# Designing a minibinder against GCN5

The target is the bacterial N-acetyltransferase GCN5.

Target sequence: MNFVFPHPLDTPRLRLRTFREEDAAPLFAMMSDPEVMRYWNTPPWTTPAQAREAILRDSQALADGEYLNLAIERREDGQLLGSCILFHFEKGSRRAELGYCLARAAQGRGYMGEALRRLLAFAFDEIDLNRLEAEIDPRNRPSAASLERLGFRQEGLLAQRWIVSGEVSDSALYGLLAEHWRNR

Starting binder sequence: SRRLEELARRIRSLRALIKLLRELLAEDDEEPSYPPEDRALFEEMLERFERELEEAIAAYEEEARREAEAR

Modelled complex:
């Protein structure tokens, strides 16, 4: 996927920007929190080096057009609230997958919906994707509600798709078309 | 020109923020989604950005007129 990310994506309260070295500590705090990672398909991080390594990988992936991982920063105080990502680009089909995560303290304030509306506008209106997909644990009701409010619809269920630390879980598959986004 | 390009970028940015604010407020109208203080912030920002948009459009039109007259 050949696109340019020339400047941050702004919302009333948030700035979606690329990660930088100084984000490593708060990123590790978020990704090492078991409650934040409860429905994630990988275990919580255990070493601060994992955050630094992830930020370096994200920078290379953006340069290569592989994926775009964005820090969700609160504009008022510069605090890292979470992340959102566009990945698994399929250029010929104009399709990608999205993912997102909020730090525990940032939940319950409508930040994720605000961030995702801006990311969807970028994906559909600026880089001209036709379809976005999301995969979530169906037990993650807040995430399901957020996707549904944005216009995503559940299109499938994959039974026992993940085994993480011995726990088996399903995946719910959600999709959203550009036509439905634009006619909202 | 550089000045016109800067104003055009500002106009596009303001329009995008205004559209987003309207969507957030509409969502809250349908089903309460935000604390009252955050809703009040959105309402205040929407009014401010609408005024700033009017000013930016006016500035763009004035600069375009000046550049046309200088030709």
């Amino acid at each position: 996927m050949n696109f340019v990310f020339p400047h941050p994506l702004d919302t009333p309260r948030l700035r979606l920007r690329t990660f930088r070295e100084e984000d490593a500590a708060p990123l590790f705090a978020m990704m090492s929190d078991p409650e934040v990672m409860r429905y994630w398909n990988t275990p919580p991080w255990t070493t601060p080096a994992q955050a630094r390594e992830a930020i370096l990988r994200d920078s290379q992936a953006l340069a290569d057009g592989e994926y775009l991982n964005l820090a969700i920063e609160r504009r008022e105080d510069g605090q890292l609230l979470g992340s959102c990502i566009l990945f698994h680009f399929e250029k010929g089909s104009r399709r990608a997958e999205l993912g997102y995560c909020l730090a525990r303290a940032a939940q319950g304030r409508g930040y994720m919906g605000e961030a995702l509306r801006r990311l969807l506008a970028f994906a559909f209106d600026e880089i001209d994707l036709n379809r976005l997909e999301a995969e979530i644990d169906p037990r993650n009701r807040p995430s399901a509600a957020s996707l549904e409010r944005l216009g995503f619809r559940q299109e499938g269920l994959l039974a026992q798709r993940w085994i993480v630390s011995g726990e088996v879980s399903d995946s719910a598959l959600y999709g959203l078309l550009a036509e439905h986004w634009r006619n909202r | 020109s550089r000045r016109l390009e800067e104003l055009a970028r500002r106009i596009r940015s303001l329009r995008a923020l205004i559209k987003l604010l309207r969507e957030l407020l509409a969502e809250d109208d349908e089903e309460p989604s935000y604390p009252p203080e955050d809703r009040a912030l959105f309402e205040e920002m929407l009014e401010r950005f609408e005024r700033e948009l009017e000013e930016a459009i006016a500035a763009y039109e004035e600069e375009a007129r000046r550049e046309a007259e200088a030709r």

All structures and binding effects here are computed, and none of these binders has been made or measured.

## The binder's first helix

Problem: What does the replacement E23M do to the starting binder?

Solution: It is predicted to be harmful, so the starting binder remains the incumbent, the best design so far. Binder Glu23 forms a salt bridge with target Arg184, whereas the methionine design cannot be placed reliably on the target. Losing the negative charge is the likely cause.

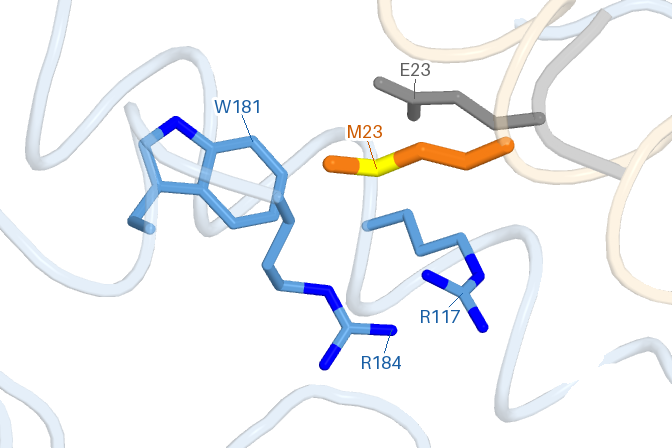
E23M near target Arg117, Trp181 and Arg184, with the old side chain gray, the new one orange and target residues blue. These views use one predicted model apiece and draw its polar contacts as dashes; only those that persist from model to model count as bonds in the text.

Problem: How does L17Q, on the same helix, compare?

Solution: Predicted affinity increases, and this design becomes the incumbent. Binder Leu17 rests against target Thr11, while the polar Gln17 makes no consistent target contact. The contacts do not explain the gain.

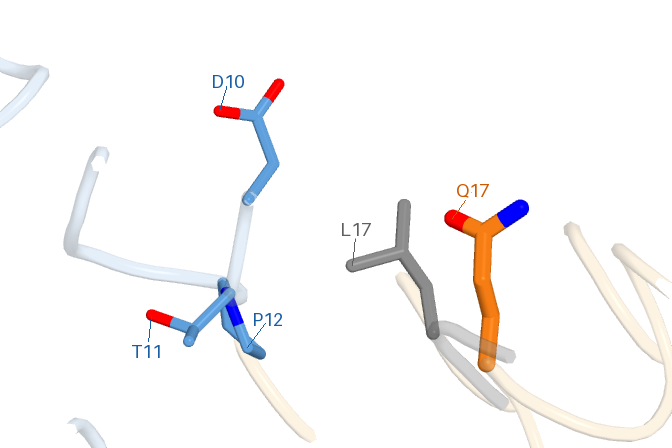
L17Q beside target Asp10, Thr11 and Pro12.

## Around target Pro12 and Arg13

Problem: What follows from combining D38L and L41R in the binder's second helix?

Solution: The pair is predicted to be strongly deleterious, and the design has no dependable placement. In the incumbent, Asp38 forms a salt bridge with target Arg13, and Leu41 grazes target Pro12 and Arg13. Removing an acid and adding a base near that arginine may turn attraction into repulsion.

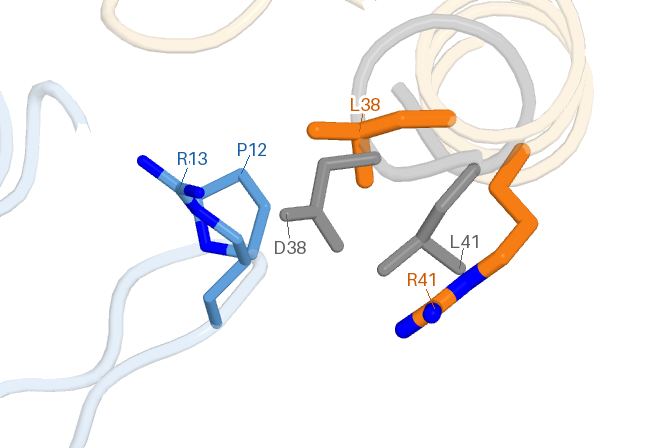
D38L and L41R near target Pro12 and Arg13.

Problem: How does a design with K19Y, E23Q and M45I fare?

Solution: It is expected to be a much weaker binder, with an uncertain position on the target. The incumbent's Lys19 lies near the like-charged target Arg184, Glu23 pairs with target Arg117 and Arg184, and Met45 leans on target Pro12. Glutamine cannot form those salt bridges, which fits the E23M result, though the other replacements may contribute.

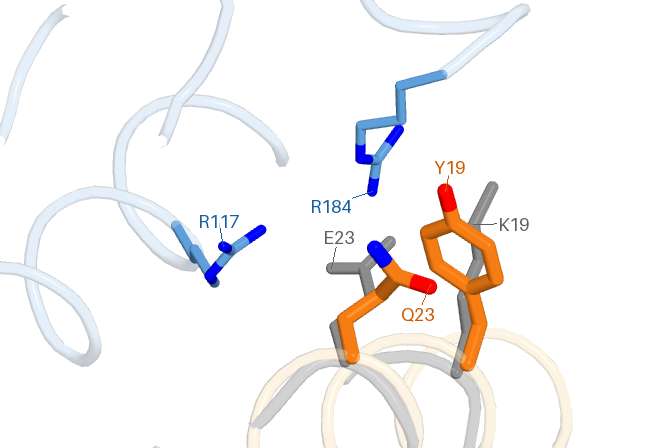
E23Q and K19Y laid onto the incumbent's pose, near target Arg117 and Arg184.

Problem: What happens with S13D in the first helix and L41M in the second?

Solution: Together they are predicted to be beneficial, and both join the incumbent. Binder position 13 has no stable target contact as serine or aspartate. Met41 settles against target Pro12 and Arg13, which Leu41 only brushes. Its longer, flexible side chain plausibly reaches further, but the two effects are not separated.

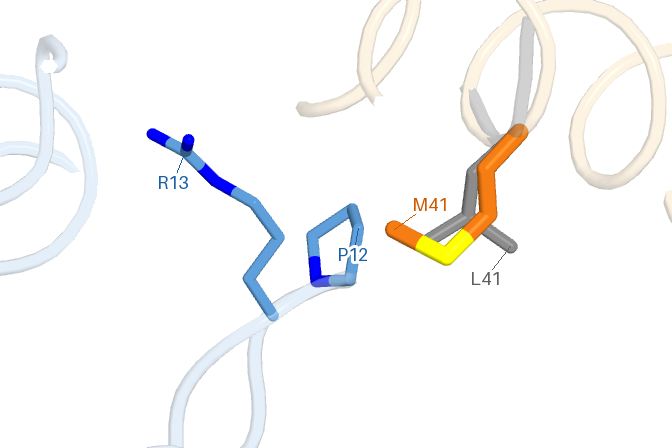
L41M beside target Pro12 and Arg13.

Problem: What is the effect of L24N in the first helix with E31M in the binder's loop?

Solution: Predicted affinity decreases sharply, and no reliable binding arrangement emerges. The incumbent's Leu24 lies against target Pro12 and Glu114, while Glu31 only skims target Arg149. Polar asparagine may be a poor substitute for leucine's nonpolar surface, although the lost acid could also matter.

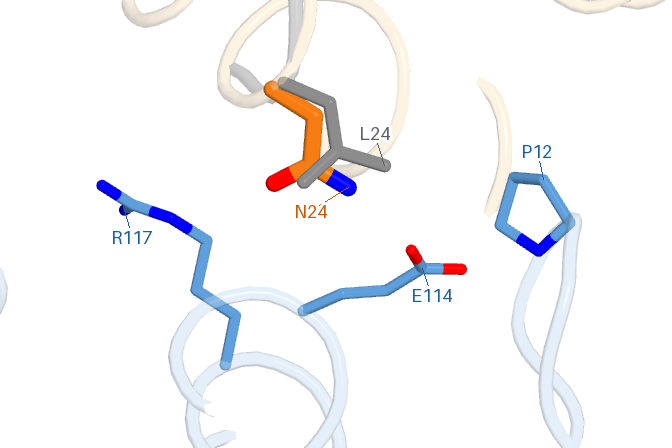
L24N laid onto the incumbent's pose, near target Pro12, Glu114 and Arg117.

Problem: What about L24R together with M41A?

Solution: This combination is computed to be highly unfavorable, and its placement is unresolved. Arginine might seem a partner for target Glu114, but it brings bulk and positive charge near target Arg117. Alanine removes most of the side chain that meets target Pro12 and Arg13. Either change could be responsible.

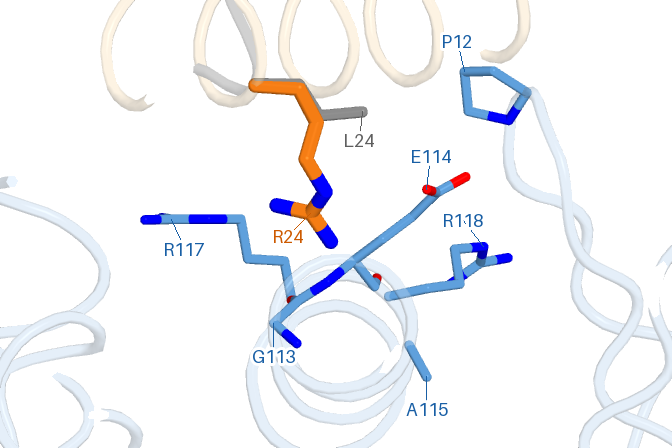
L24R laid onto the incumbent's pose, among target Pro12, Glu114, Arg117 and Arg118.

## The two helices and the target's arginines

Problem: How does the first helix respond to K19Y, E23D and E27Y?

Solution: The set is predicted to be very harmful, leaving the design without a trustworthy position. In the incumbent, Glu23 bridges to target Arg117 and Arg184, and Glu27 to target Arg117 and Arg149. Asp23 keeps the charge with less reach, and Tyr27 loses it. These losses probably outweigh any relief from removing binder Lys19's charge near target Arg184.

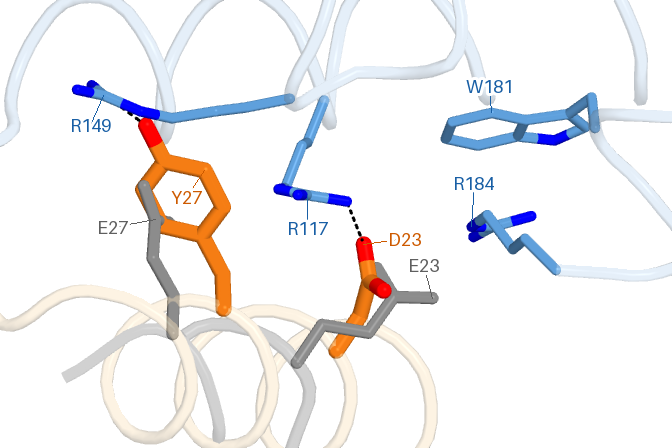
E23D and E27Y near target Arg117, Arg149 and Arg184.

Problem: What comes of shortening two binder side chains with Q17N and M41A?

Solution: A far weaker binder is expected. Asn17 just brushes target Asp10, where Gln17 has no regular partner, and Ala41 loses methionine's hold on target Pro12 and Arg13. Binder Leu24 also leaves target Pro12, and binder Tyr34 and Asp38 stop resting on target Arg13. The whole patch appears to loosen.

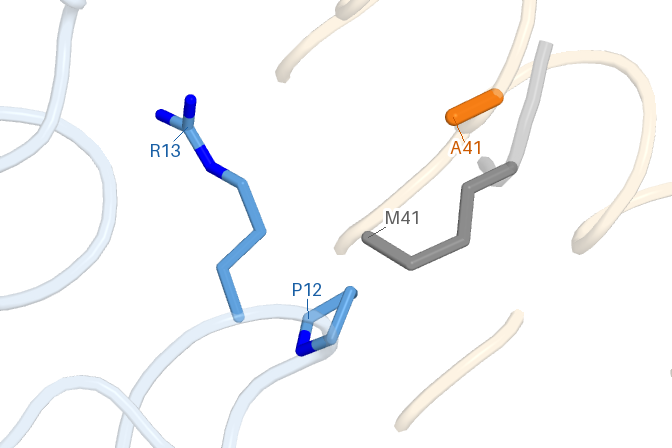
M41A beside target Pro12 and Arg13.

Problem: How do Q17N, L20G and E23D act together?

Solution: They are predicted to be severely deleterious, and the design cannot be positioned with confidence. The incumbent's Leu20 covers target Thr11, Pro12 and Arg117. Glycine removes that side chain and tends to destabilize helices, while Asp23 may fall short of the target's arginines. Asn17's share is unknown.

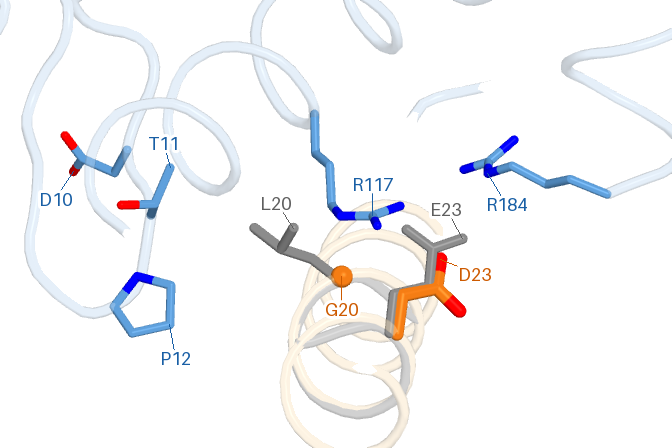
L20G and E23D laid onto the incumbent's pose, near target Thr11, Pro12, Arg117 and Arg184.

Problem: What do K19R, L20I and F42L do as a group?

Solution: Predicted affinity increases greatly, and all three enter the incumbent. Arg19 still faces a like charge in target Arg184, but now lies against it, as arginines can. Ile20 keeps target Thr11 and Pro12 and releases Arg117. Leu42 keeps target Arg13 without phenylalanine's contact to Pro12.

Elsewhere, binder Gln17 gains a hydrogen bond to the backbone of target Asp10 and nestles against target Thr11 and Pro12. Binder Leu24 leaves target Pro12, and binder Tyr34 and Asp38 no longer rest on target Arg13. The binder may be seating itself better, but no single replacement can be credited.

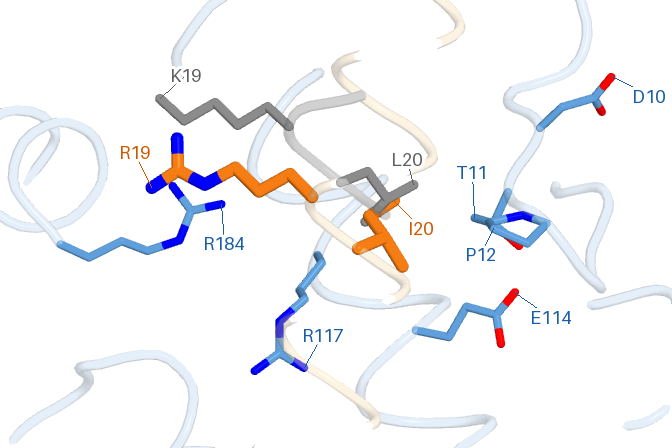
L20I and K19R near target Asp10, Thr11, Pro12, Arg117 and Arg184.

Problem: What does L24Y do on its own?

Solution: It is computed to be very unfavorable. Binder Leu24 sits against target Glu114, while the tyrosine design finds no convincing placement. Together with the asparagine and arginine designs, this suggests a site suited to a medium-sized, nonpolar side chain.

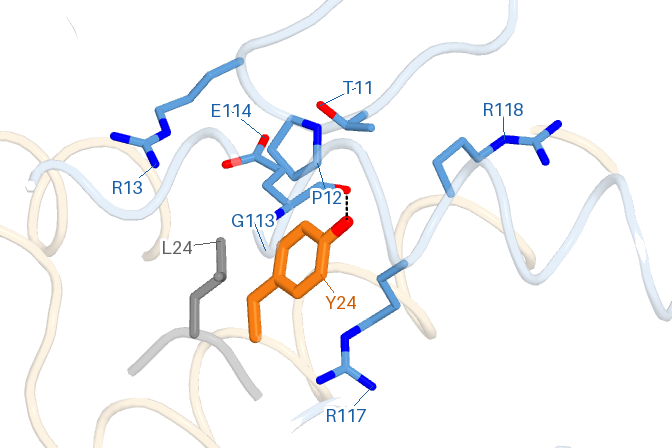
L24Y among target Pro12, Gly113, Glu114 and Arg117.

Problem: What results from Q17S with L42F, which restores the starting phenylalanine?

Solution: Predicted affinity decreases steeply. Ser17 touches target Pro12 but loses Thr11 and the hydrogen bond to Asp10, perhaps for lack of reach. Phe42 meets target Arg13 as leucine does. Binder Arg9 and Arg12 pick up contacts with target His7 and Glu126, respectively, while binder Leu24 leaves target Glu114, suggesting a shifted helix.

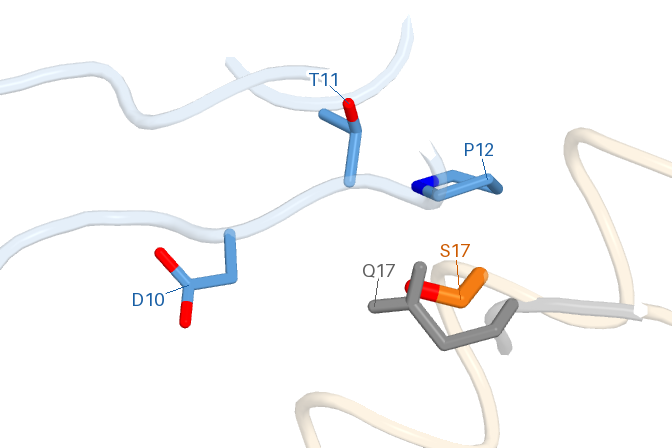
Q17S beside target Asp10, Thr11 and Pro12.

Problem: How does E23D fare alongside L42P?

Solution: The design is expected to be a much weaker binder, and its placement is doubtful. The incumbent's Glu23 pairs with target Arg117 and Arg184, and Leu42 lies on target Arg13. Aspartate shortens the acid, and proline probably disrupts the second helix, so neither can be blamed alone.

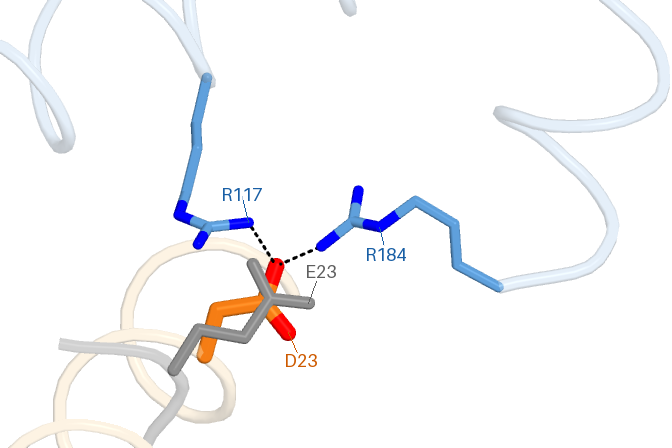
E23D near target Arg117 and Arg184.

## The binder's loop and second helix

Problem: What happens when Y34A in the loop accompanies D38E?

Solution: The pair is predicted to be highly deleterious. Tyr34 covers target Arg109 and Gly110, which Ala34 does not. The salt bridge from binder position 38 moves from target Arg109 to Arg13. Binder Gln17 trades its hydrogen bond to target Asp10 for one to target Arg75, and binder Pro35 leaves target Arg109. The loop seems to lose its anchor.

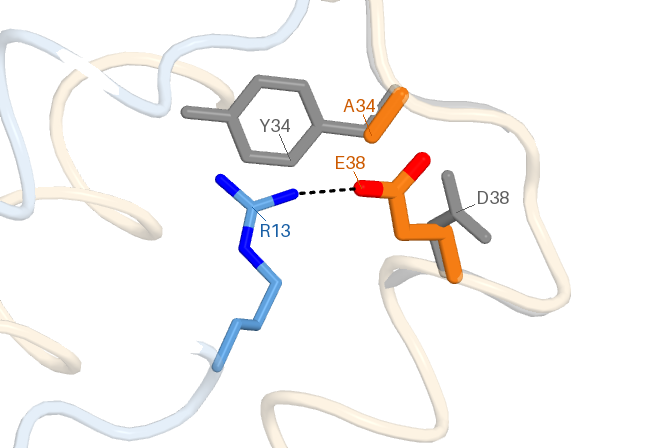
D38E and Y34A near target Arg13, with the old binder laid onto the new pose.

Problem: How do the loop replacements S33A and P35Q compare with the incumbent?

Solution: They are predicted to be very harmful. Binder position 33 skims target Gly108 either way, but Gln35 loses proline's contact with target Arg109. Proline probably supplies both a nonpolar surface and a rigid loop shape, though S33A may play a part.

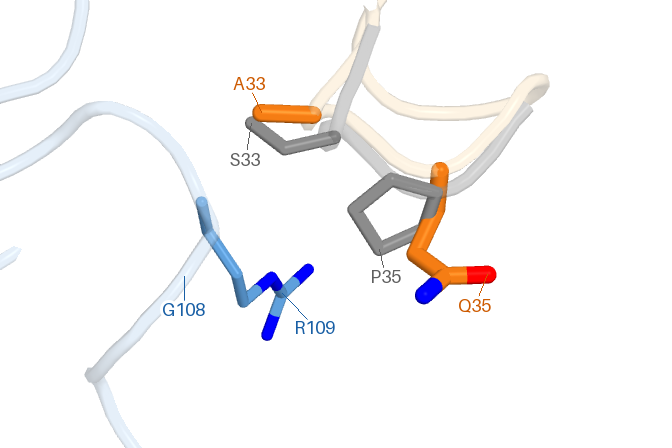
P35Q and S33A near target Gly108 and Arg109.

Problem: What is the outcome of P35Y with M45V?

Solution: Predicted affinity decreases markedly. Tyr35 only grazes target Gly108 and Arg109, where proline rests on Arg109. Val45 loses methionine's contacts with target Pro12 and Arg13, presumably because it is shorter. Binder Ile20 also leaves target Thr11.

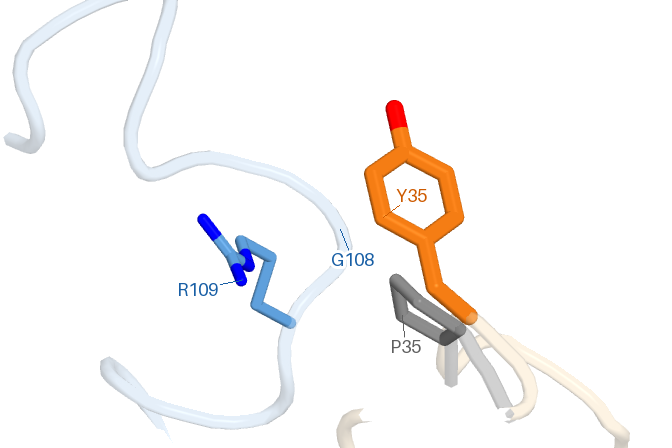
P35Y near target Gly108 and Arg109.

Problem: What do E31A, S33M and D38R do together?

Solution: They are computed to be strongly unfavorable, with no credible placement. The incumbent's Glu31 and Ser33 lightly touch target Arg149 and Gly108, respectively, while Asp38 forms a salt bridge with target Arg109. Reversing that charge is the likeliest cause, although it is not isolated.

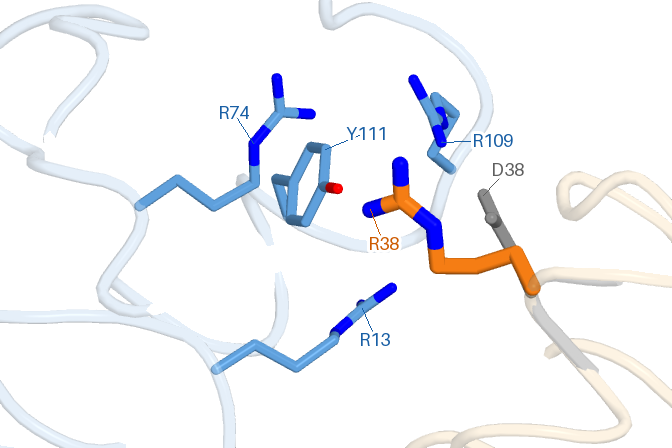
D38R laid onto the incumbent's pose, near target Arg13, Arg74, Arg109 and Tyr111.

## The whole interface

The best design carries S13D, L17Q, K19R, L20I, L41M and F42L. It is expected to be a far stronger binder than the start, and its interface is modelled with confidence.

Final binder sequence: SRRLEELARRIRDLRAQIRILRELLAEDDEEPSYPPEDRAMLEEMLERFERELEEAIAAYEEEARREAEAR

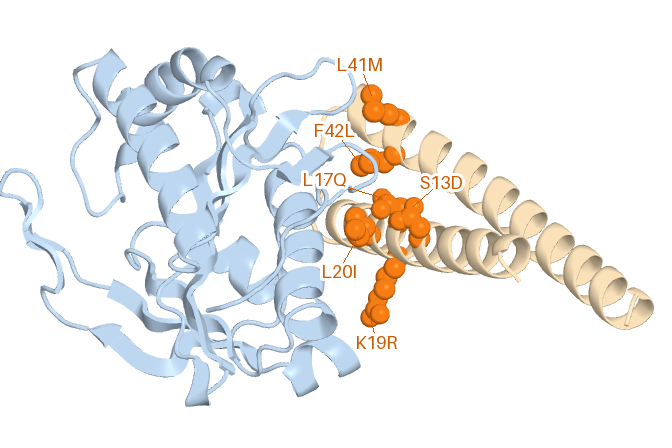
The final complex, with the target pale blue, the binder pale orange and side chains that differ from the start as orange spheres.

The predictions favor nonpolar cover for target Thr11, Pro12 and the stem of Arg13, supplied by binder Ile20, Leu21, Met41, Leu42, Met45 and Phe49. At the edge of this patch, binder Gln17 reaches the backbone of target Asp10, and binder Leu24 fits against target Glu114.

They also favor acids facing the target's arginines: binder Glu23 for Arg117 and Arg184, Glu27 for Arg117 and Arg149, and Asp38 for Arg109. Binder Arg19 is accommodated against target Arg184 despite its charge. In the binder's loop, aromatic Tyr34 and rigid Pro35 hold the target around Arg109 and Gly110.

The clearest things to avoid, each seen in a single replacement, are trading binder Glu23 for uncharged methionine and Leu24 for bulky tyrosine. Combined replacements also argue against shortening binder positions 17, 23, 34, 41 or 45, removing the acids at 27 or 38, replacing Pro35, and putting glycine or proline in the helices.